The target is a bacterial cupin domain protein.

Target sequence: MSAAYLHIADLCREAQPPENGILSRTIYQDDRIKAVLFGFAAGQELSEHTASTPATLQFLSGEATLLLGEDEKPAGPGTFVQMGAGLKHAIHAKTPTVMLLLLHKDKA

Starting nanobody (VHH), numbered sequentially along the chain: QLQLVESGGGLVQAGGSMRLSCAASGSVANYFMGWHRQAPGKQRELVAAIDGGAWLTDDSVKGRFTISRDNTKNTVYLQMNSLKVEDTAVYYCARSSSMFNRPAYWGQGTQVTVSS

This is the structural model for those sequences.
Amino acid sequence: MSAAYLHIADLCREAQPPENGILSRTIYQDDRIKAVLFGFAAGQELSEHTASTPATLQFLSGEATLLLGEDEKPAGPGTFVQMGAGLKHAIHAKTPTVMLLLLHKDKA
Amino acid sequence: QLQLVESGGGLVQAGGSMRLSCAASGSVANYFMGWHRQAPGKQRELVAAIDGGAWLTDDSVKGRFTISRDNTKNTVYLQMNSLKVEDTAVYYCARSSSMFNRPAYWGQGTQVTVSS
């Protein structure tokens, strides 16, 4: 990336869900952030874990069910999640699903 | 202190195959285990990961690389097929608490060189 900006018109086109499994693609990275796009095949389930650091999630397409702590929440286009460290979480993609993950490398 | 040790790297011809192993000094069963790679002058990037019954593959290696694990041996594998010159990199095994976190534990890496 040598330009002053990065422009992607439609993130959903960049990491379309595969037939099975989960597809990932790093779409941007610098010294402060890393942006990773995930495509979940229908039925994919990430098991219950506890986050060691905060995470930012933005759902872009499809339908999923989230476990956040003890709460079960639906997720779909436009769903935004900020998770604190120590939060129990799990994800189950009901349909093919696209999600953006933002990882923060540093805080000033 | 968890230790991760990669092996299986080396020189391989383009189009060839190679299997990397990551031996862990502790359990891999209930963790997000991943393979990352770093090519010269590039940032380290996730290549594949496994979590419970779910598995993830980076788009750059879709259809060519497969991650697996043997929980009884505390070992994670990366099967690499149809290798390309652009796959040349140091490959690192890593353990994270979830897919949403940067890995807390890294191996020292194993070099993979794909010749044309």
């Amino acid at each position: 990336m040598s330009a002053a900006y990065l422009h992607i018109a439609d993130l959903c086109r960049e990491a379309q869900p595969p037939e099975n499994g989960i597809l990932s693609r790093t779409i941007y990275q610098d010294d402060r952030i890393k942006a990773v796009l995930f495509g979940f095949a229908a039925g994919q389930e990430l098991s219950e874990h506890t986050a060691s650091t905060p995470a930012t999630l933005q759902f872009l397409s499809g339908e999923a069910t989230l476990l956040l702590g003890e709460d079960e929440k639906p997720a779909g286009p436009g769903t935004f999640v900020q998770m604190g460290a120590g939060l129990k979480h799990a994800i189950h993609a009901k349909t093919p699903t696209v999600m953006l993950l933002l990882l923060h490398k540093d805080k000033a | 202190q968890l230790q991760l040790v990669e092996s299986g790297g080396g020189l391989v011809q383009a189009g060839g195959s190679m299997r990397l192993s990551c031996a862990a000094s502790g359990s891999v069963a209930n963790y997000f285990m991943g393979w990352h790679r770093q090519a010269p002058g590039k940032q380290r990037e996730l290549v594949a990961a496994i979590d419970g019954g779910a598995w993830l593959t980076d788009d750059s290696v879709k259809g060519r690389f497969t991650i697996s694990r043997d929980n009884t041996k505390n070992t994670v594998y990366l099967q690499m097929n149809s290798l390309k010159v652009e796959d040349t990199a140091v490959y690192y095994c890593a353990r994270s608490s979830s897919m949403f976190n940067r890995p807390a534990y890294w191996g020292q890496g194993t070099q993979v060189t794909v010749s044309s």

All structures and effects on binding described here come from a structure prediction model, not from experiments.

## Candidate 1: T57→Y

T57, in the binder's CDR2, forms backbone-to-backbone hydrogen bonds with I22 and S24 on a target strand. With tyrosine here, the design is a far poorer predicted binder, and the starting sequence remains the reference. The model cannot place the variant reliably, possibly because a large ring fits badly where two backbones pair.

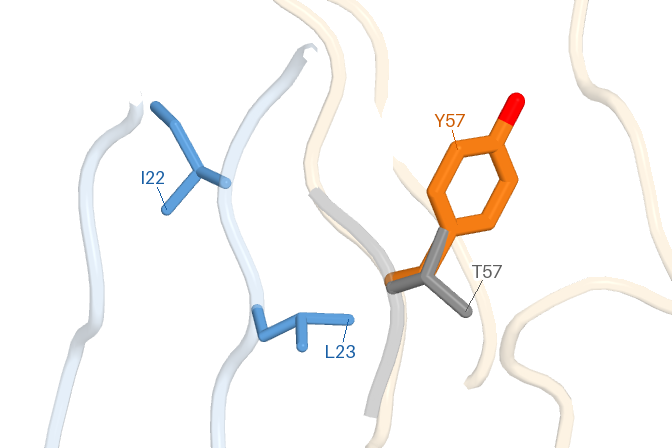
T57→Y beside target I22 and L23, with the old side chain in gray, the new one in orange and target residues in blue. Each close-up shows one of several predicted models, with close polar atoms joined by dashes; the text counts only contacts that most of the models share.

## Candidate 2: T57→F

Phenylalanine replaces the same threonine, whose backbone pairs with target I22 and S24. Computed binding goes down sharply. No dependable complex emerges, which suggests that tyrosine's hydroxyl is not the main difficulty at this position.

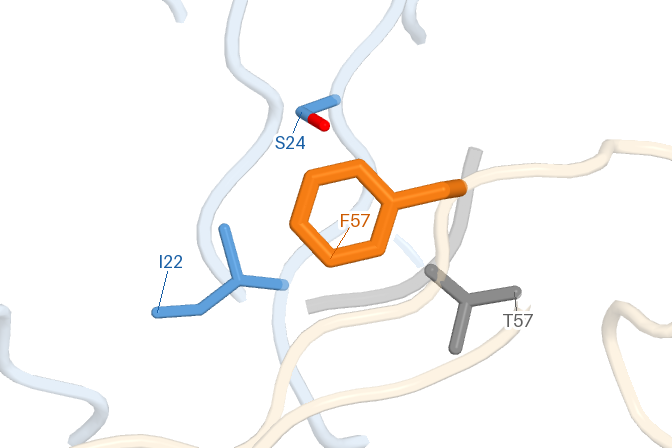
T57→F with target I22 and S24.

## Candidate 3: D58→G

This mutation removes the side chain of CDR2 residue D58, which hydrogen-bonds to target S24. The calculation strongly disfavors it. The binder's placement becomes uncertain; glycine may loosen the segment that lies against the target strand.

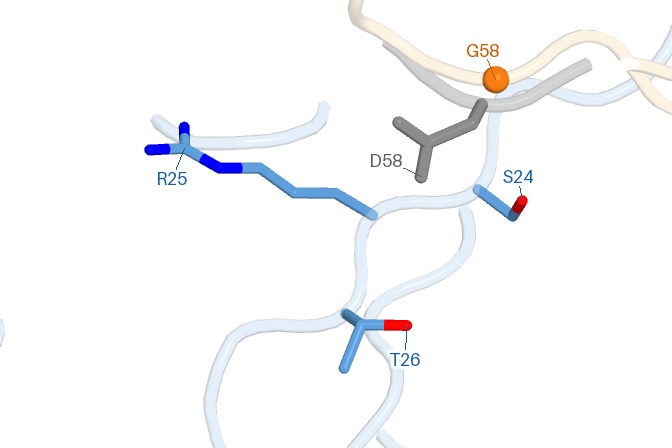
D58→G with target S24, R25 and T26.

## Candidate 4: A54→K

Binder A54, in CDR2, only grazes target I22, Q44, E45 and L46. By the model, the lysine variant is much less likely to bind. It has no convincing bound arrangement, perhaps because there is too little room for a long, charged side chain.

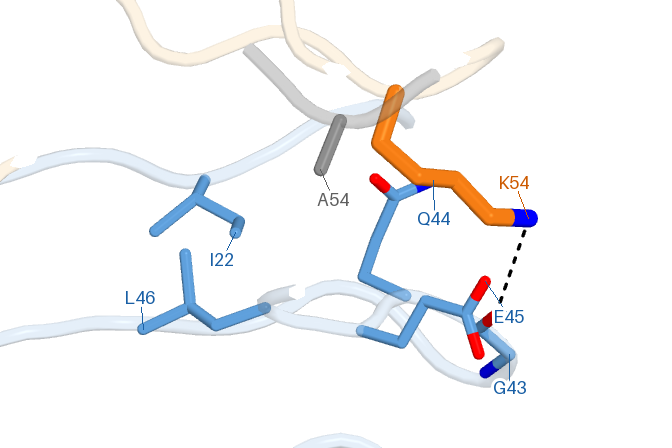
A54→K with target I22, G43, Q44, E45 and L46.

## Candidate 5: D58→L

Leucine, similar in size but nonpolar, replaces the binder aspartate that hydrogen-bonds to target S24. The predicted effect is strongly negative. The model again fails to settle on a complex, so bulk alone seems unable to stand in for aspartate.

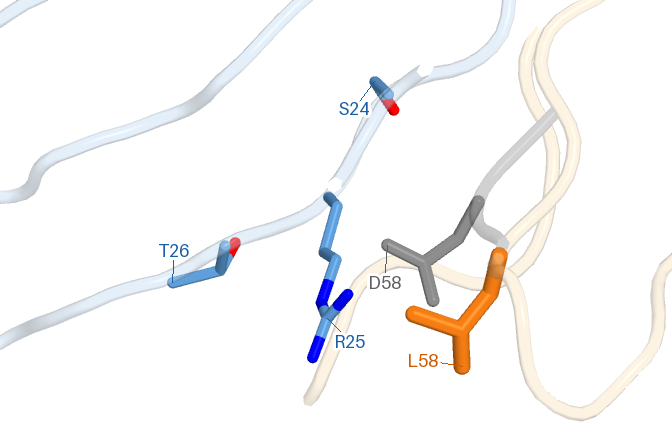
D58→L near target S24, R25 and T26.

## Candidate 6: A54→S

Serine adds a hydroxyl to binder A54, which sits in light contact with target I22, Q44, E45 and L46. This candidate is a better predicted binder and becomes the reference. S54 hydrogen-bonds to the backbone of target E45, while binder D51 stops packing against target H49. Serine probably suits the site because it offers a polar partner without lysine's length or charge.

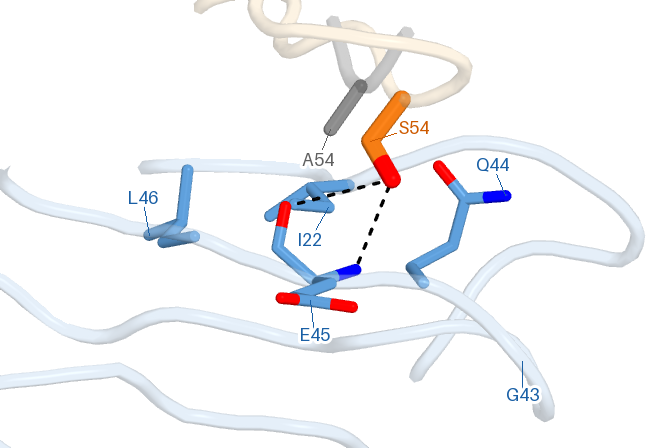
A54→S among target I22, G43, Q44, E45 and L46.

## Candidate 7: F100→G

In CDR3, binder F100 rests against target L57, M83, H89, L101 and L103. With glycine in its place, computed binding goes down. G100 merely brushes target S52 and L103, and the likely cost is leaving a largely hydrophobic pocket unfilled.

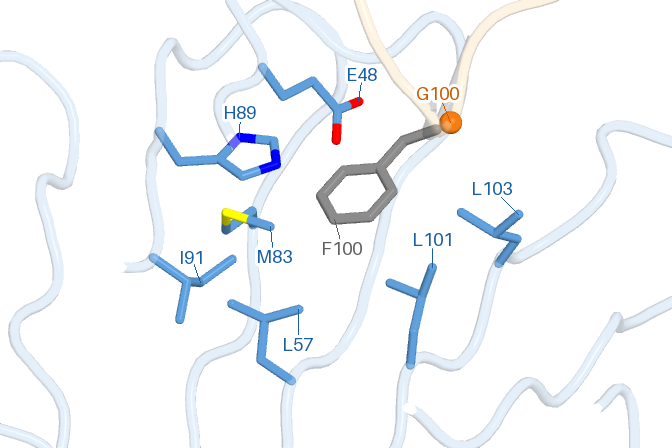
F100→G with target residues including L57, M83, H89, L101 and L103.

## Candidate 8: D58→T

In the current reference, binder D58 makes only marginal contact with target L23, S24 and R25. Threonine here is heavily disfavored by the calculation. No reliable complex is predicted, and the aspartate's sparse contacts do not explain so large an effect.

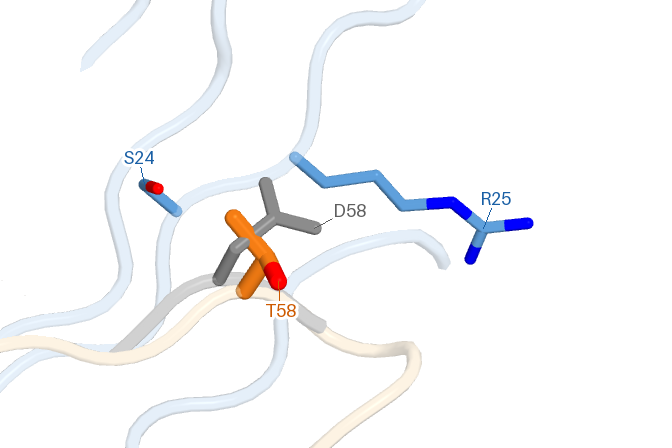
D58→T beside target S24 and R25.

## Candidate 9: N30→S

N30, in the binder's CDR1, just reaches target H49. Serine leaves computed binding essentially unchanged, and the reference keeps N30. S30 has no consistent contact with the target, as would fit a peripheral position.

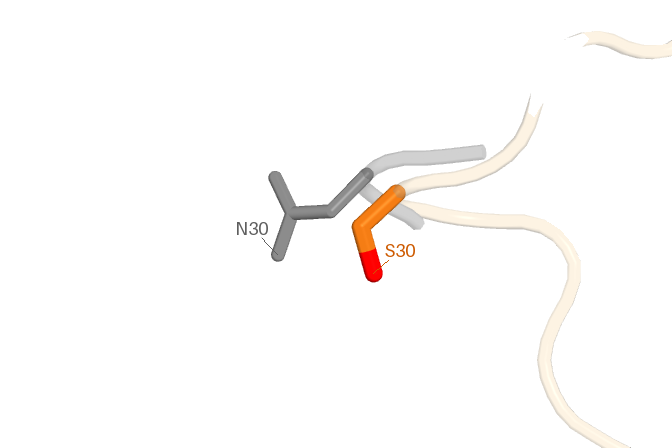
N30→S, with no target residue close enough to be drawn.

## Candidate 10: M99→Y

Binder M99, in CDR3, lies against target F38 and L46. The predicted effect of tyrosine is positive, and the mutation joins S54 in the reference. Y99 packs against target V36, F38 and L101, where a broad ring may cover the hydrophobic surface better than flexible methionine.

Other contacts shift too. Binder F100 gains target A55 and loses target M83, while binder D59 and N101 no longer pack against target L23 and S52, respectively.

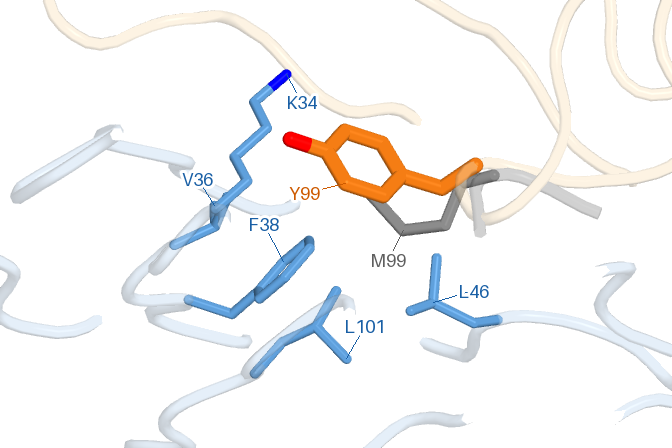
M99→Y with target K34, V36, F38, L46 and L101.

## Candidate 11: N101→E

Binder N101, in CDR3, touches target A51 and hydrogen-bonds to the backbones of target T50 and S52 and to the S52 side chain. By the model, the glutamate variant is about as likely to bind, and it is not carried forward. E101 keeps both bonds to S52 and packs against A51 and S52, but the T50 bond disappears, as does the contact between binder F100 and target A55. This target loop appears to accept either polar side chain.

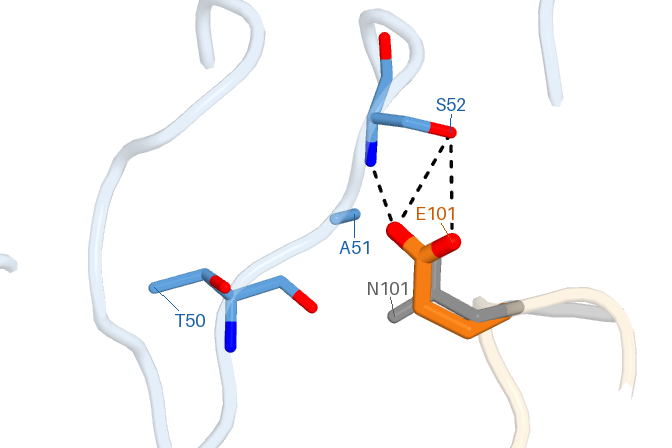
N101→E beside target T50, A51 and S52.

## Candidate 12: L56→I

CDR2 residue L56 packs against target I22, S24 and F38. Isoleucine is favored by the calculation and enters the reference alongside S54 and Y99. I56 packs only against target I22, so the contacts do not account for the gain. One possibility is that its β-branched side chain encourages the extended backbone needed for strand pairing.

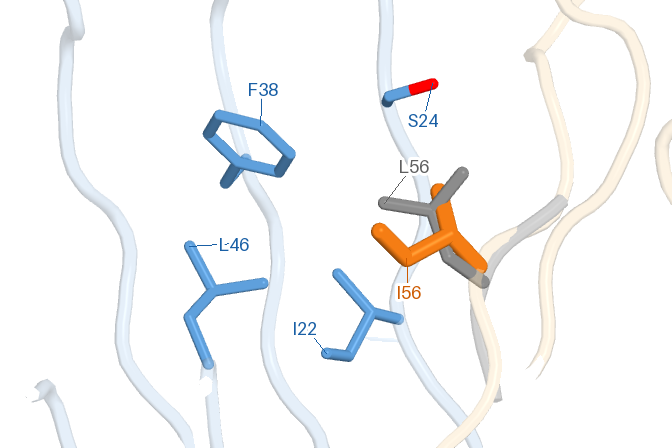
L56→I with target I22, S24, F38 and L46.

## Candidate 13: T57→P

Proline replaces binder T57, whose backbone still pairs with target I22 and S24. The result is a much poorer predicted binder, with no trustworthy placement on the target. Proline lacks an amide hydrogen and restricts the backbone, and either feature could disrupt the pairing.

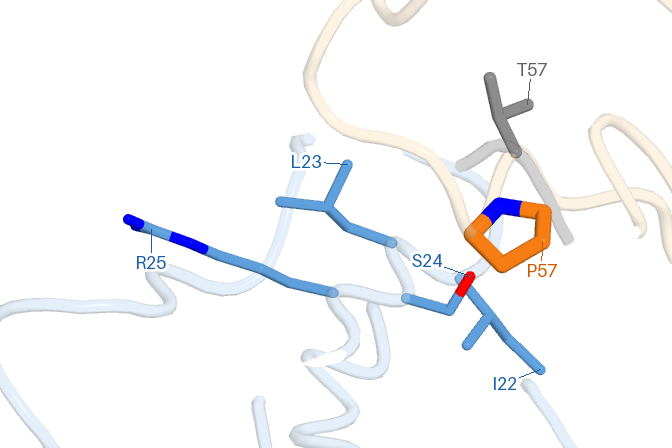
T57→P laid onto the earlier design's pose, with target I22, L23, S24 and R25.

## Candidate 14: D58→Q

Binder D58, now only skimming target L23 and S24, becomes a longer, neutral glutamine. Computed binding falls steeply, and the binding mode is uncertain. Since glycine, leucine and threonine behave similarly, the short, charged aspartate may help hold the binder's local shape, although its target contacts cannot establish this.

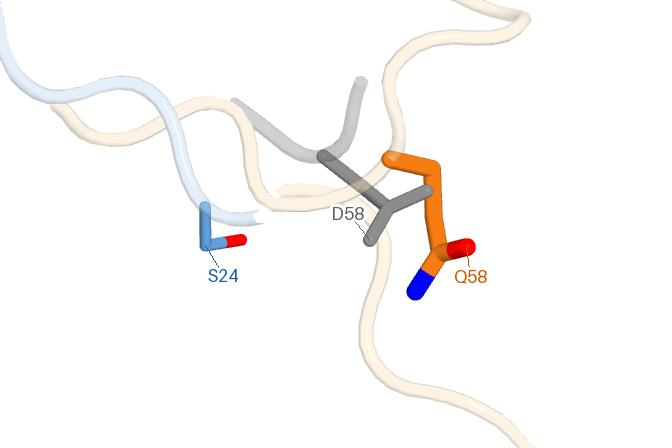
D58→Q laid onto the earlier design's pose, with target S24.

## Candidate 15: W55→N

W55, in CDR2, leans on target loop residues N20 and G21, and its backbone hydrogen-bonds to target I22 and Q44. With asparagine, the model rates the design less likely to bind. N55 keeps the backbone bond to I22 but loses the other contacts, while binder S54 gains a hydrogen bond to target Q44. That bond apparently cannot make up for a broad ring lying over the loop.

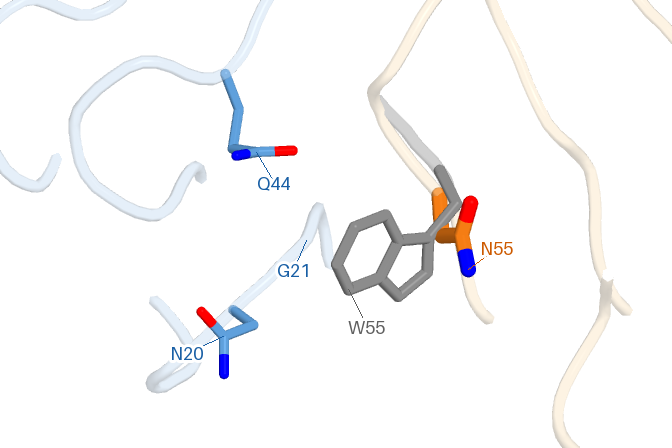
W55→N with target N20, G21 and Q44.

## Candidate 16: T57→W

Tryptophan takes the place of binder T57 in the backbone pairing with target I22 and S24. The predicted effect is large and negative, so the reference stands. W57 retains the pairing, adds a hydrogen bond to S24 and packs against target P18, N20, G21 and L23; binder D59 also gains contact with L23. These extra contacts do not explain the outcome. All the replacements tried here lose threonine's small, β-branched side chain, which may matter more than added surface.

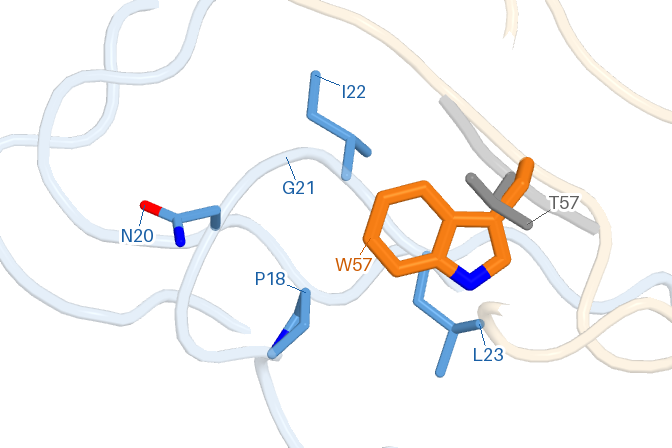
T57→W with target P18, N20, G21, I22 and L23.

## Final design

The best design of the series carries A54→S + L56→I + M99→Y and is a far better predicted binder than the start, with a confidently modelled interface.

Final sequence: QLQLVESGGGLVQAGGSMRLSCAASGSVANYFMGWHRQAPGKQRELVAAIDGGSWITDDSVKGRFTISRDNTKNTVYLQMNSLKVEDTAVYYCARSSSYFNRPAYWGQGTQVTVSS

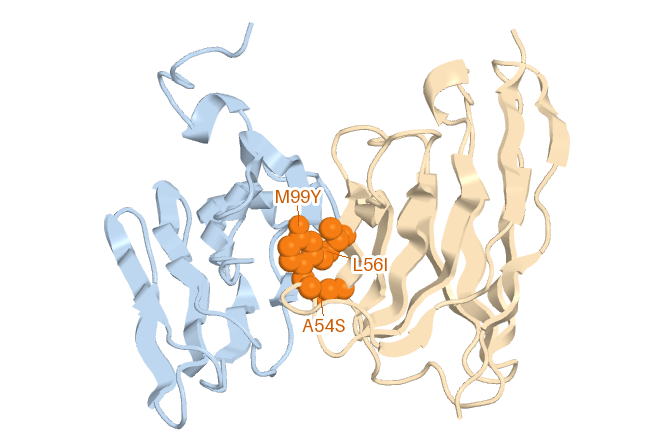
The whole final complex, with the target in pale blue, the binder in pale orange and the side chains that differ from the start as orange spheres.

## What the predictions favor

The predictions favor a binder that pairs its backbone with the target strand at I22 and S24, through binder W55, T57 and D59. Along this stretch they prefer a small hydrogen-bonding serine at 54, a broad tryptophan at 55, isoleucine over leucine at 56, threonine at 57 and aspartate at 58. Binder D51, K62 and S98 also contact the target, but their side chains, like that of D59, are untested.

In CDR3, the model favors aromatic residues against hydrophobic surfaces: Y99 on target F38 and L101, and F100 in the pocket around target L57, H89 and L103. At binder position 101, asparagine and glutamate serve about equally as polar partners for target S52.

The binder mutations to avoid most, by the calculation, are aromatics or proline at 57, lysine at 54 and every tested replacement of D58. Removing the ring at 55 or 100 also lowers predicted binding, though less severely.